Q: The target is a DUF2384 domain-containing protein from Alteromonadales, with this sequence: MKQELSKSNRVAFETFFKIMETWAVPQDTQLILLGNLPLSNFLNAKKGKFTEINLDVIRKIACLIGIYKFLRILFHSKTQADTWIHRPNKAFENLSALEFMLKDDKKNIDQVYIYLRAQLV

The starting binder is a nanobody, numbered sequentially along its chain: QVQLQESGGGLVQAGGSLRLSCAASGTTFSINRMGWYRQAPGKEREFVATIFRGGFTAYADSVKGRFTISRDNAKNTVYLQMNSLKPEDTAVYYCAVSLPGNLIKRYWGQGTQVTVSS

Backbone model:
């Protein structure tokens, strides 16, 4: 069944694309992060056009937005916050957080989210 | 090497107040996260409050509204104002800090005893 983009989902995608730009994540990598979202749906979402999406994609976007927000708290420097996703990390098998998320987008995006949230306390 | 010096602990009656201080020295790097943790006898160390350089704060539910964390960046010092103290607040209070670039590594103080009598 076709699902329409709500206003909140549109804002979520706009925020996602801004974050991807800030982290310098290439488009092909963005597709993988979203669970290999079909390119046509991705391009329509990028243009703000009506598109079909499932709740799993929205959940991943929400987690990625949370990761971005946690990084802005955890690092005093914008440069440190924005480049962290690319730095190798022992908690992620010596992969960067981005590489780790790409390895298993269904599981590892949540794990990066939980990892960063734990550092807030 | 980062060194932490806690002070301000002691004995106080229930309903009273104490102010803890922790001064950090031995580093030229900005201290990003500063926090307070506590350990009661027979219990594991638990989170109390944290403050980040950018102003974000977080508190354990058990202390919200009673405790206030603050920091003086010029002195590399974190404070914990503890009001409306209860016997269950009795613990050794530890200061901890993190430096930029390492989210996991924490430098711990030796702790200061807080005892709240009923």

All structures and outcomes here come from predictions, not from measurements of affinity.

I104, in the binder's CDR3, rests against the target's Y115. If I introduce I104V, does predicted binding go down?

A: No, it goes up. V104 only grazes the target's Y115 and Q119, so added contact does not explain the gain. This variant becomes the parent sequence.

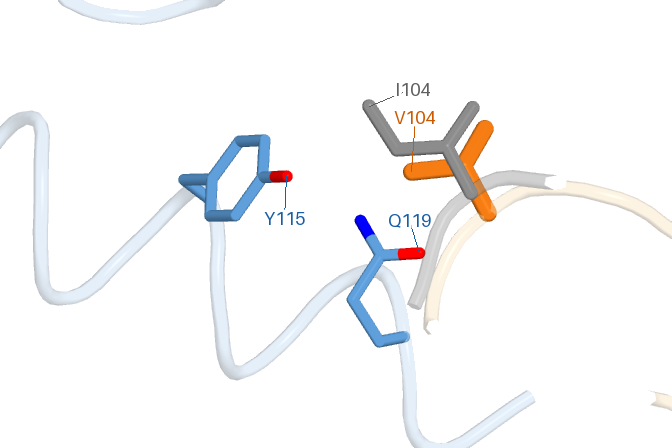
I104V beside target Y115 and Q119, with the old side chain in gray, the new one in orange and target residues in blue. Dashes in these pictures mark polar contacts in a single prediction; only those that persist from model to model count as bonds in the text.

Q: The binder's R53, in CDR2, lies against target H76, and its L103, in CDR3, against target L74, F75 and Q119. Is R53L together with L103F harmful or helpful?

A: Helpful, according to the prediction. L53 still meets H76, while F103 keeps leucine's partners and also reaches the target's W84, Y115 and L116. The binder's T50 gains a hydrogen bond to the backbone of target L120. The phenyl ring plausibly fills a hydrophobic pocket better, though this round cannot separate the two changes. Both join the parent sequence.

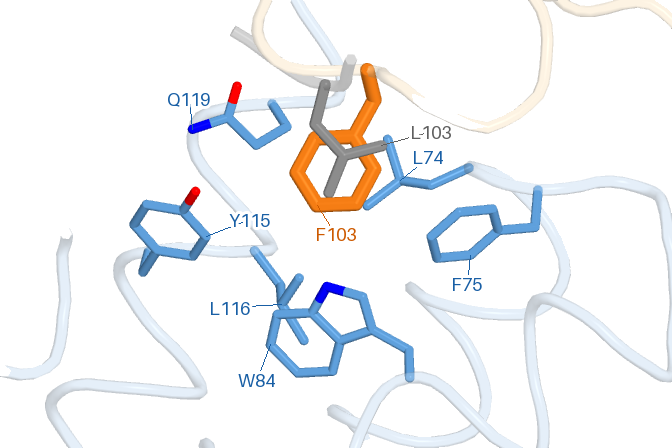
L103F with target L74, F75, W84, Y115, L116 and Q119.

Q: Besides that hydrogen bond, T50 in CDR2 touches target V121, while binder V104 skims Y115 and Q119. Is it true, as my colleague thinks, that a variant with T50I and V104F binds more poorly than the parent sequence?

A: Yes, it is predicted to be far worse, and no reliable complex emerges. Isoleucine lacks threonine's hydroxyl, and phenylalanine may crowd a position where trimming helped. Either could be responsible, and neither is kept.

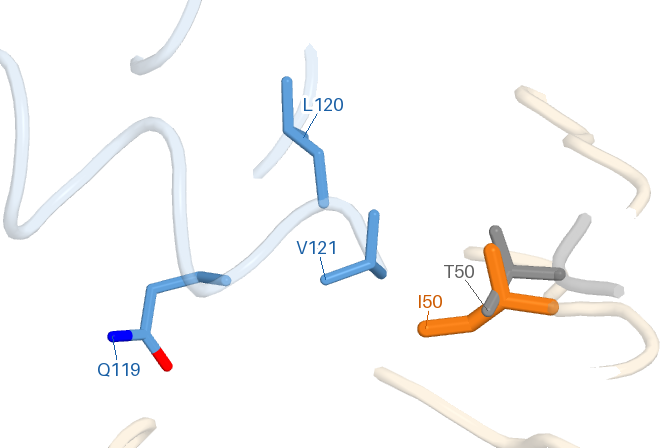
T50I near target Q119, L120 and V121.

Q: In CDR1, the binder's N32 hydrogen-bonds to the backbone of target L74. If I introduce N32Y, does binding go down?

A: Yes, predicted binding drops steeply, with no dependable placement on the target. A compact amide suits an exposed backbone group, and a bulky ring probably cannot make the same bond in that space. N32 stays.

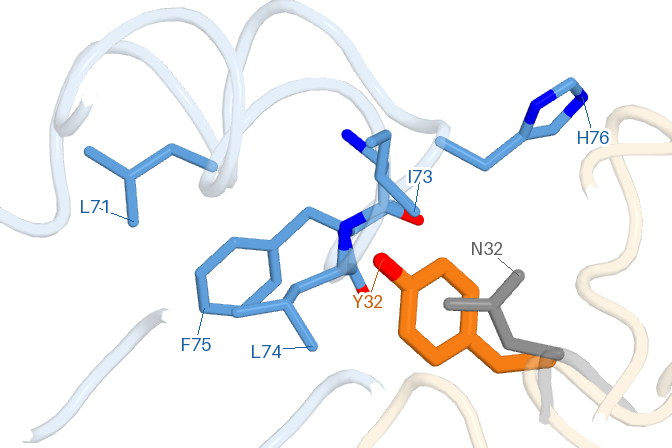
N32Y in superimposed designs, near target L71, I73, L74, F75 and H76.

Q: The binder's F52, in CDR2, sits against target I73, L74 and L120, and T50 still contacts L120 and V121. Is T50L with F52Y harmful or helpful?

A: Very harmful, the prediction suggests, and the binder's position becomes uncertain. Leucine removes the hydroxyl at 50, while tyrosine brings one to a greasy patch. The two effects cannot be told apart, and both changes are dropped.

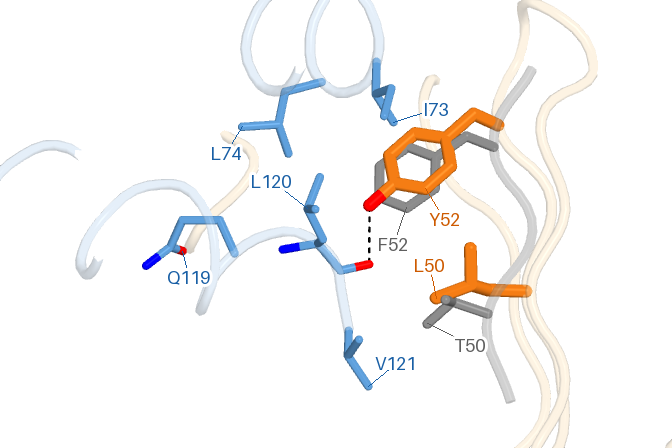
F52Y and T50L with target I73, L74, Q119, L120 and V121.

Q: R106, in the binder's CDR3, hydrogen-bonds to the backbone of target V121. My colleague expects R106W to bind more poorly than the parent sequence. What is your opinion?

A: The prediction agrees, by a wide margin, and offers no trustworthy binding mode. V121 ends the target chain as shown, so a flexible, positive arginine may suit its terminal carboxylate in a way that a rigid, neutral indole cannot. R106 stays.

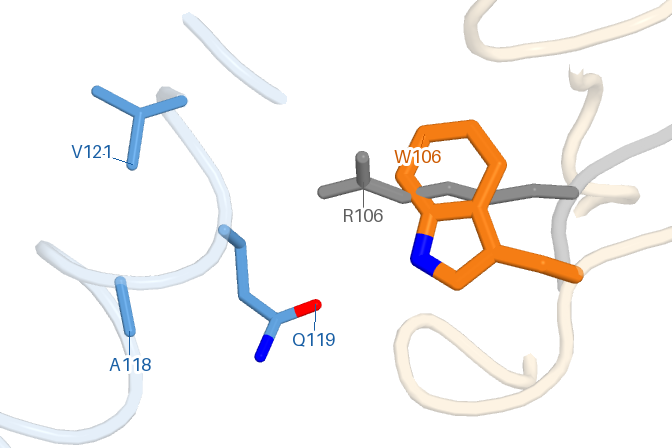
R106W beside target A118, Q119 and V121.

Q: Also in CDR3, G101 brushes target F75 and Q80, and F103 nestles among L74, F75, W84, Y115, L116 and Q119. If I introduce G101H and F103Y, does binding go down?

A: Yes, it is expected to fall sharply, and the complex cannot be modelled with confidence. Histidine may crowd the loop or restrict its shape, and tyrosine may bury a hydroxyl among nonpolar groups. Neither change is tested alone, and neither is carried forward.

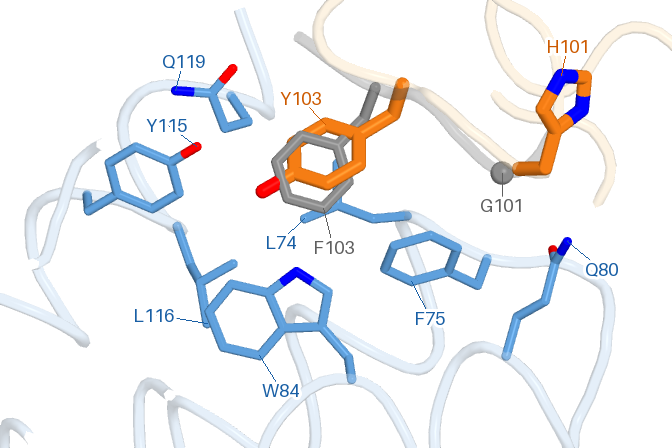
F103Y and G101H with target L74, F75, Q80, W84, Y115, L116 and Q119.

Q: The binder's R33, in CDR1, hydrogen-bonds to the backbone of target Q119. Is R33K harmful or helpful?

A: Neither, apparently, as predicted binding is about the same. K33 bonds to the backbone of both Q119 and V121. Lysine is also a long, positive hydrogen-bond donor, which probably lets it do the same job. With no clear gain, the parent sequence keeps R33.

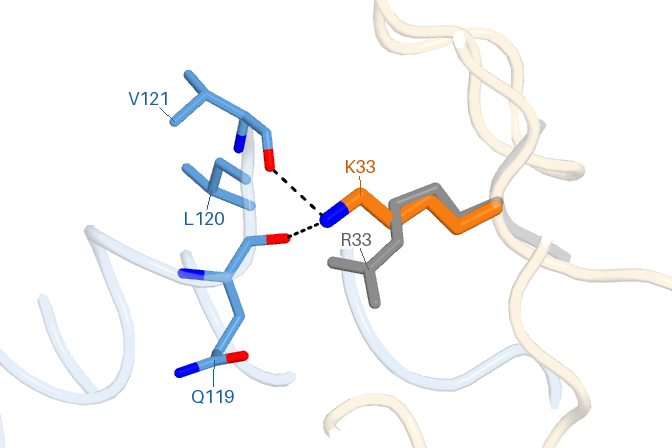
R33K with target Q119, L120 and V121.

Q: Is my colleague correct that R33Y, replacing that same partner of the Q119 backbone, binds more poorly than the parent sequence?

A: Yes, much more poorly in the prediction. The binder adopts a different pose, in which Y33 hydrogen-bonds to target D28. Losing the flexible, charged side chain seems to cost the original arrangement, and the new bond does not compensate. The change is discarded.

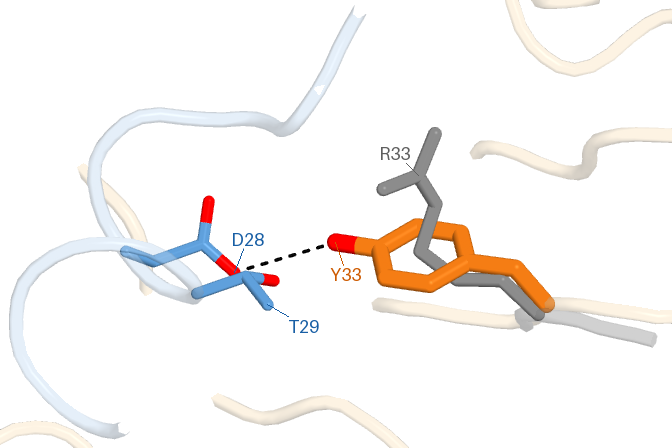
R33Y in superimposed designs, near target D28 and T29.

Q: Back to the binder's F52, which covers target I73, L74 and L120. If I introduce F52L, does binding go down?

A: Yes, the computed drop is large, and no convincing pose remains. Leucine is hydrophobic too, so that property alone appears insufficient. The patch may need the breadth of a flat ring. F52 stays.

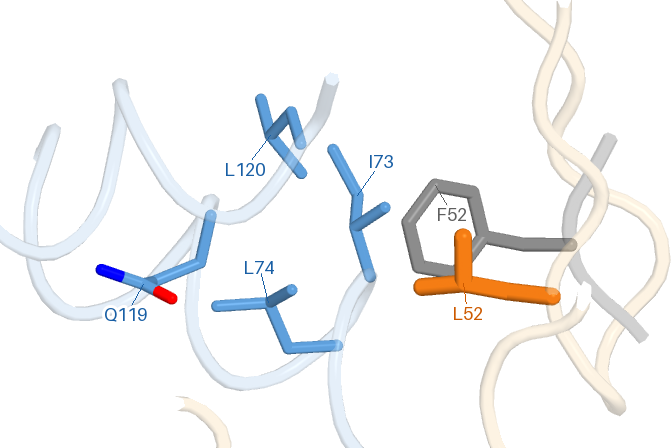
F52L with target I73, L74, Q119 and L120.

Q: And is F52V, in place of that ring against I73, L74 and L120, harmful or helpful?

A: It is predicted to be very harmful, again without a reliable complex. Valine is shorter than leucine and presumably cannot span those target side chains either. The parent sequence is unchanged.

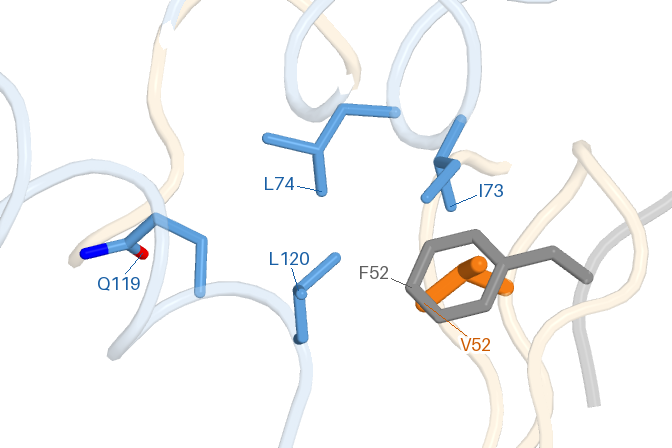
F52V with target I73, L74, Q119 and L120.

Q: My colleague thinks R33S, replacing the binder arginine that bonds to the backbone of target Q119, would bind more poorly than the parent sequence. Do you agree?

A: Yes, the prediction is far worse and leaves the pose in doubt. Serine can donate a hydrogen bond, but it is uncharged and probably too short to reach. R33 is retained.

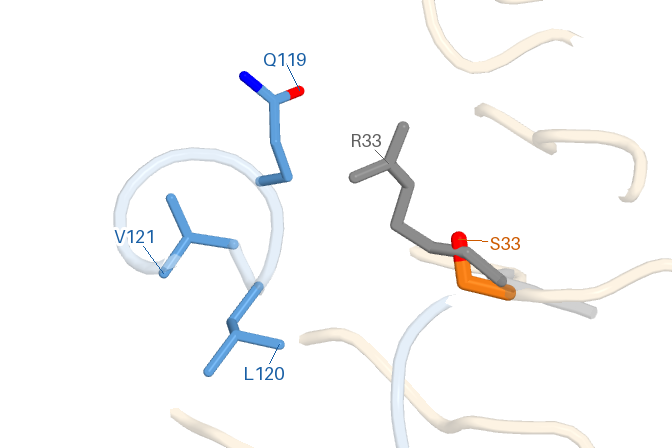
R33S in superimposed designs, near target Q119, L120 and V121.

Q: The binder's F103 contacts target L74, F75, W84, Y115, L116 and Q119. If I introduce F103W, does binding go down?

A: Yes, predicted binding falls a long way. W103 still touches L74, F75 and Q119 but loses W84, Y115 and L116. The larger ring system seems unable to settle as fully into the pocket, so F103 stays.

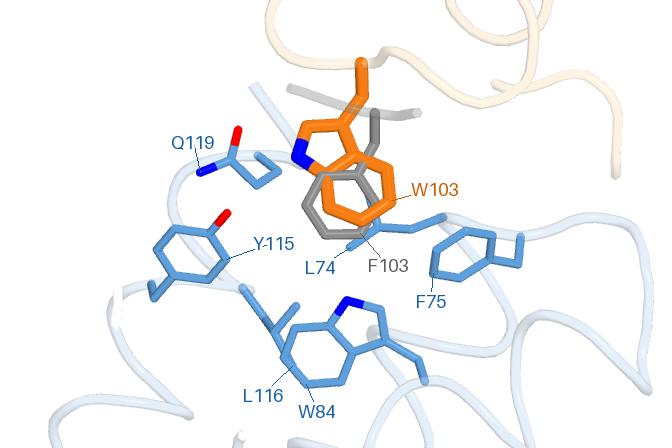
F103W with target L74, F75, W84, Y115, L116 and Q119.

Q: F56, in the binder's CDR2, leans on target I73 and L120. Is F56D harmful or helpful?

A: Strongly harmful, by the prediction. D56 keeps contact with I73 but not L120. A short, charged side chain likely covers less of this nonpolar surface and is costly to strip of water. The change is not kept.

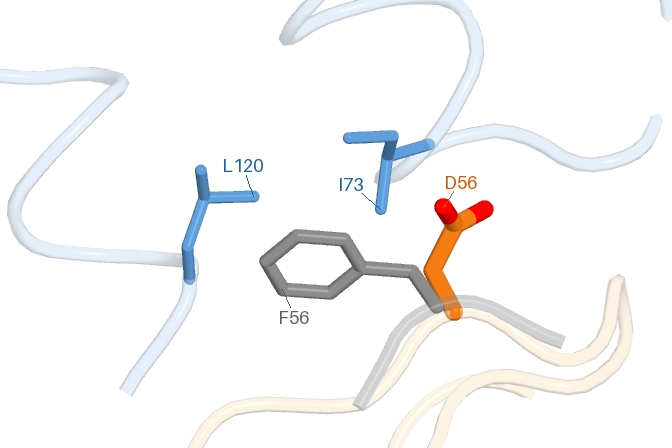
F56D with target I73 and L120.

Q: Binder F52 touches target I73, L74 and L120, and binder R106 bonds to the backbone of V121. Is it true, as my colleague suspects, that F52M with R106V binds more poorly than the parent sequence?

A: Yes, it is modelled as far worse, with no credible placement. Methionine lacks the flat ring, and valine has no side-chain donor or charge. Other replacements at each position fared badly alone, so both may contribute. Neither is adopted.

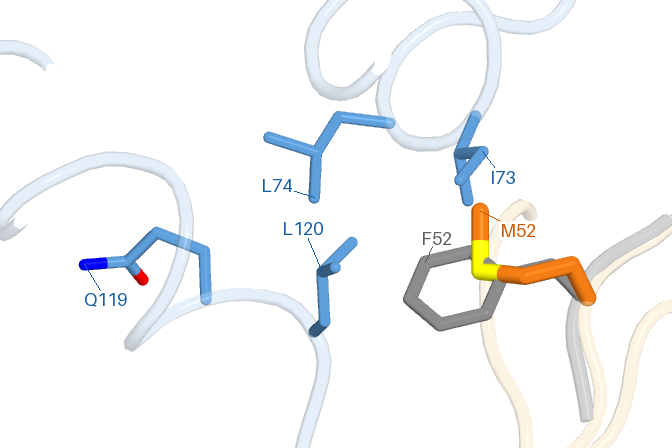
F52M in superimposed designs, near target I73, L74, Q119 and L120.

Q: P100, in the binder's CDR3, only just reaches target Q80. If I introduce P100S, does binding go down?

A: No, it is predicted to go up. S100 lightly touches the target's H76 and Q80, which hardly accounts for the gain. Removing proline's backbone constraint may let the loop settle more comfortably. P100S joins the parent sequence.

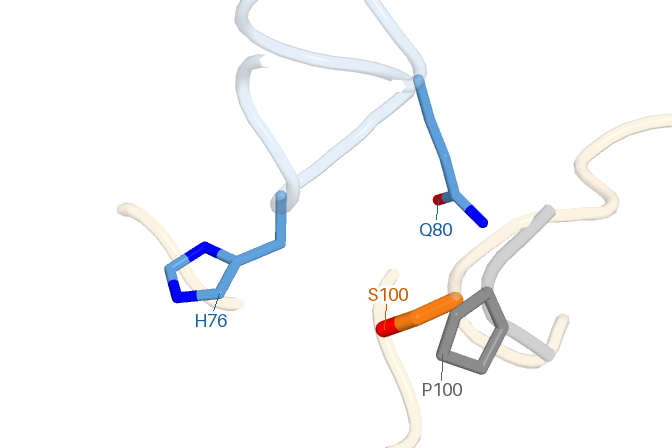
P100S beside target H76 and Q80.

Q: In this parent sequence, F103 still lies among target L74, F75, W84, Y115, L116 and Q119. Is F103H harmful or helpful?

A: Harmful, apparently, though the predicted loss is less severe than the one for tryptophan. H103 retains L74, F75 and Q119 and gives up W84, Y115 and L116. Its smaller, more polar ring probably suits the hydrophobic pocket less well. F103 stays.

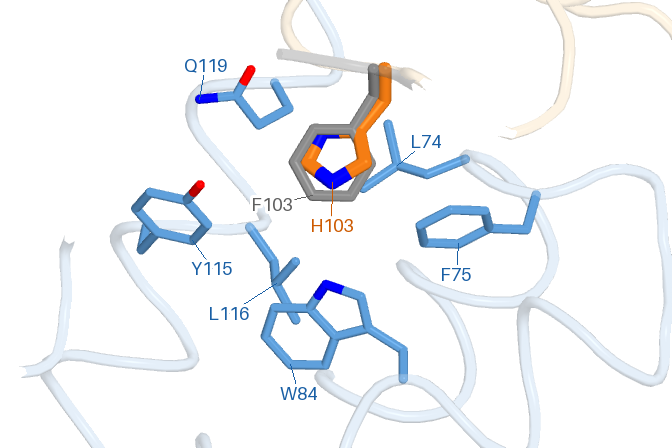
F103H with target L74, F75, W84, Y115, L116 and Q119.

Q: Binder R33 still bonds to the backbone of target Q119. My colleague believes R33F binds more poorly than the parent sequence. What do you think?

A: The prediction supports your colleague, and the loss is large. The binder shifts to another pose, with F33 against target P26. Phenylalanine has neither a charge nor a side-chain donor, so it presumably cannot hold the original site. The change is rejected.

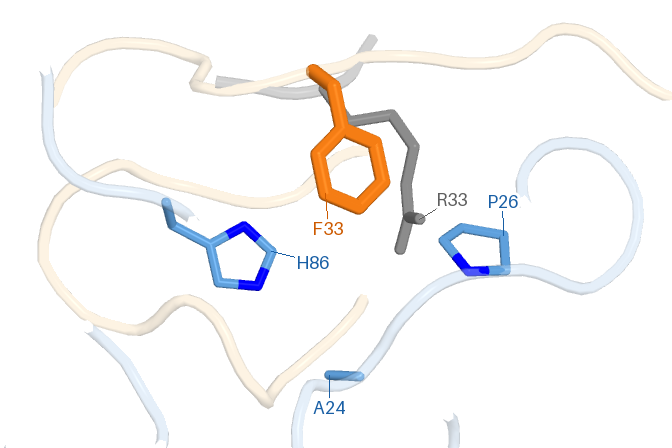
R33F in superimposed designs, near target A24, P26 and H86.

Q: Which design comes out best overall?

A: The one carrying R53L, P100S, L103F and I104V. It is predicted to bind far better than the starting nanobody, with a confidently modelled interface. Its sequence is: QVQLQESGGGLVQAGGSLRLSCAASGTTFSINRMGWYRQAPGKEREFVATIFLGGFTAYADSVKGRFTISRDNAKNTVYLQMNSLKPEDTAVYYCAVSLSGNFVKRYWGQGTQVTVSS

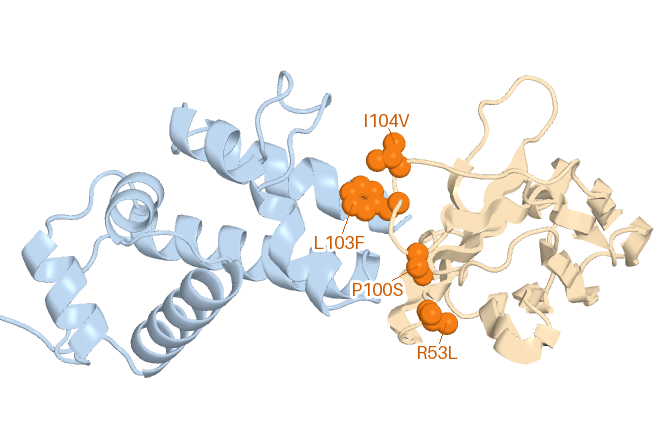
The whole final complex, with the target in pale blue, the binder in pale orange and side chains that differ from the start as orange spheres.

Q: What does this target want from a binder?

A: The predictions favor hydrophobic side chains of the right shape, combined with hydrogen bonds to the target's backbone. Phenylalanine at binder position 103 best fits the pocket formed by target L74, F75, W84, Y115, L116 and Q119, where tryptophan and histidine both lose contact. Binder F52 and F56 cover target I73 and L120, with F52 also reaching L74. L53 rests on target H76, and the framework's Y37 and F47 meet target V121.

For the backbone bonds, the predictions favor a compact amide at binder 32, facing target I73 and L74, arginine or lysine at 33, facing Q119, and arginine at 106, facing V121. T50 bonds to L120, though it is only ever changed alongside another residue. At the edge of the interface, they prefer serine to proline at 100 and valine to isoleucine at 104.

They argue against aromatic replacements at binder 32, 33 and 106, a short side chain at 33, aliphatic substitutes for the ring at 52, a negative charge at 56, and a larger or more polar ring at 103.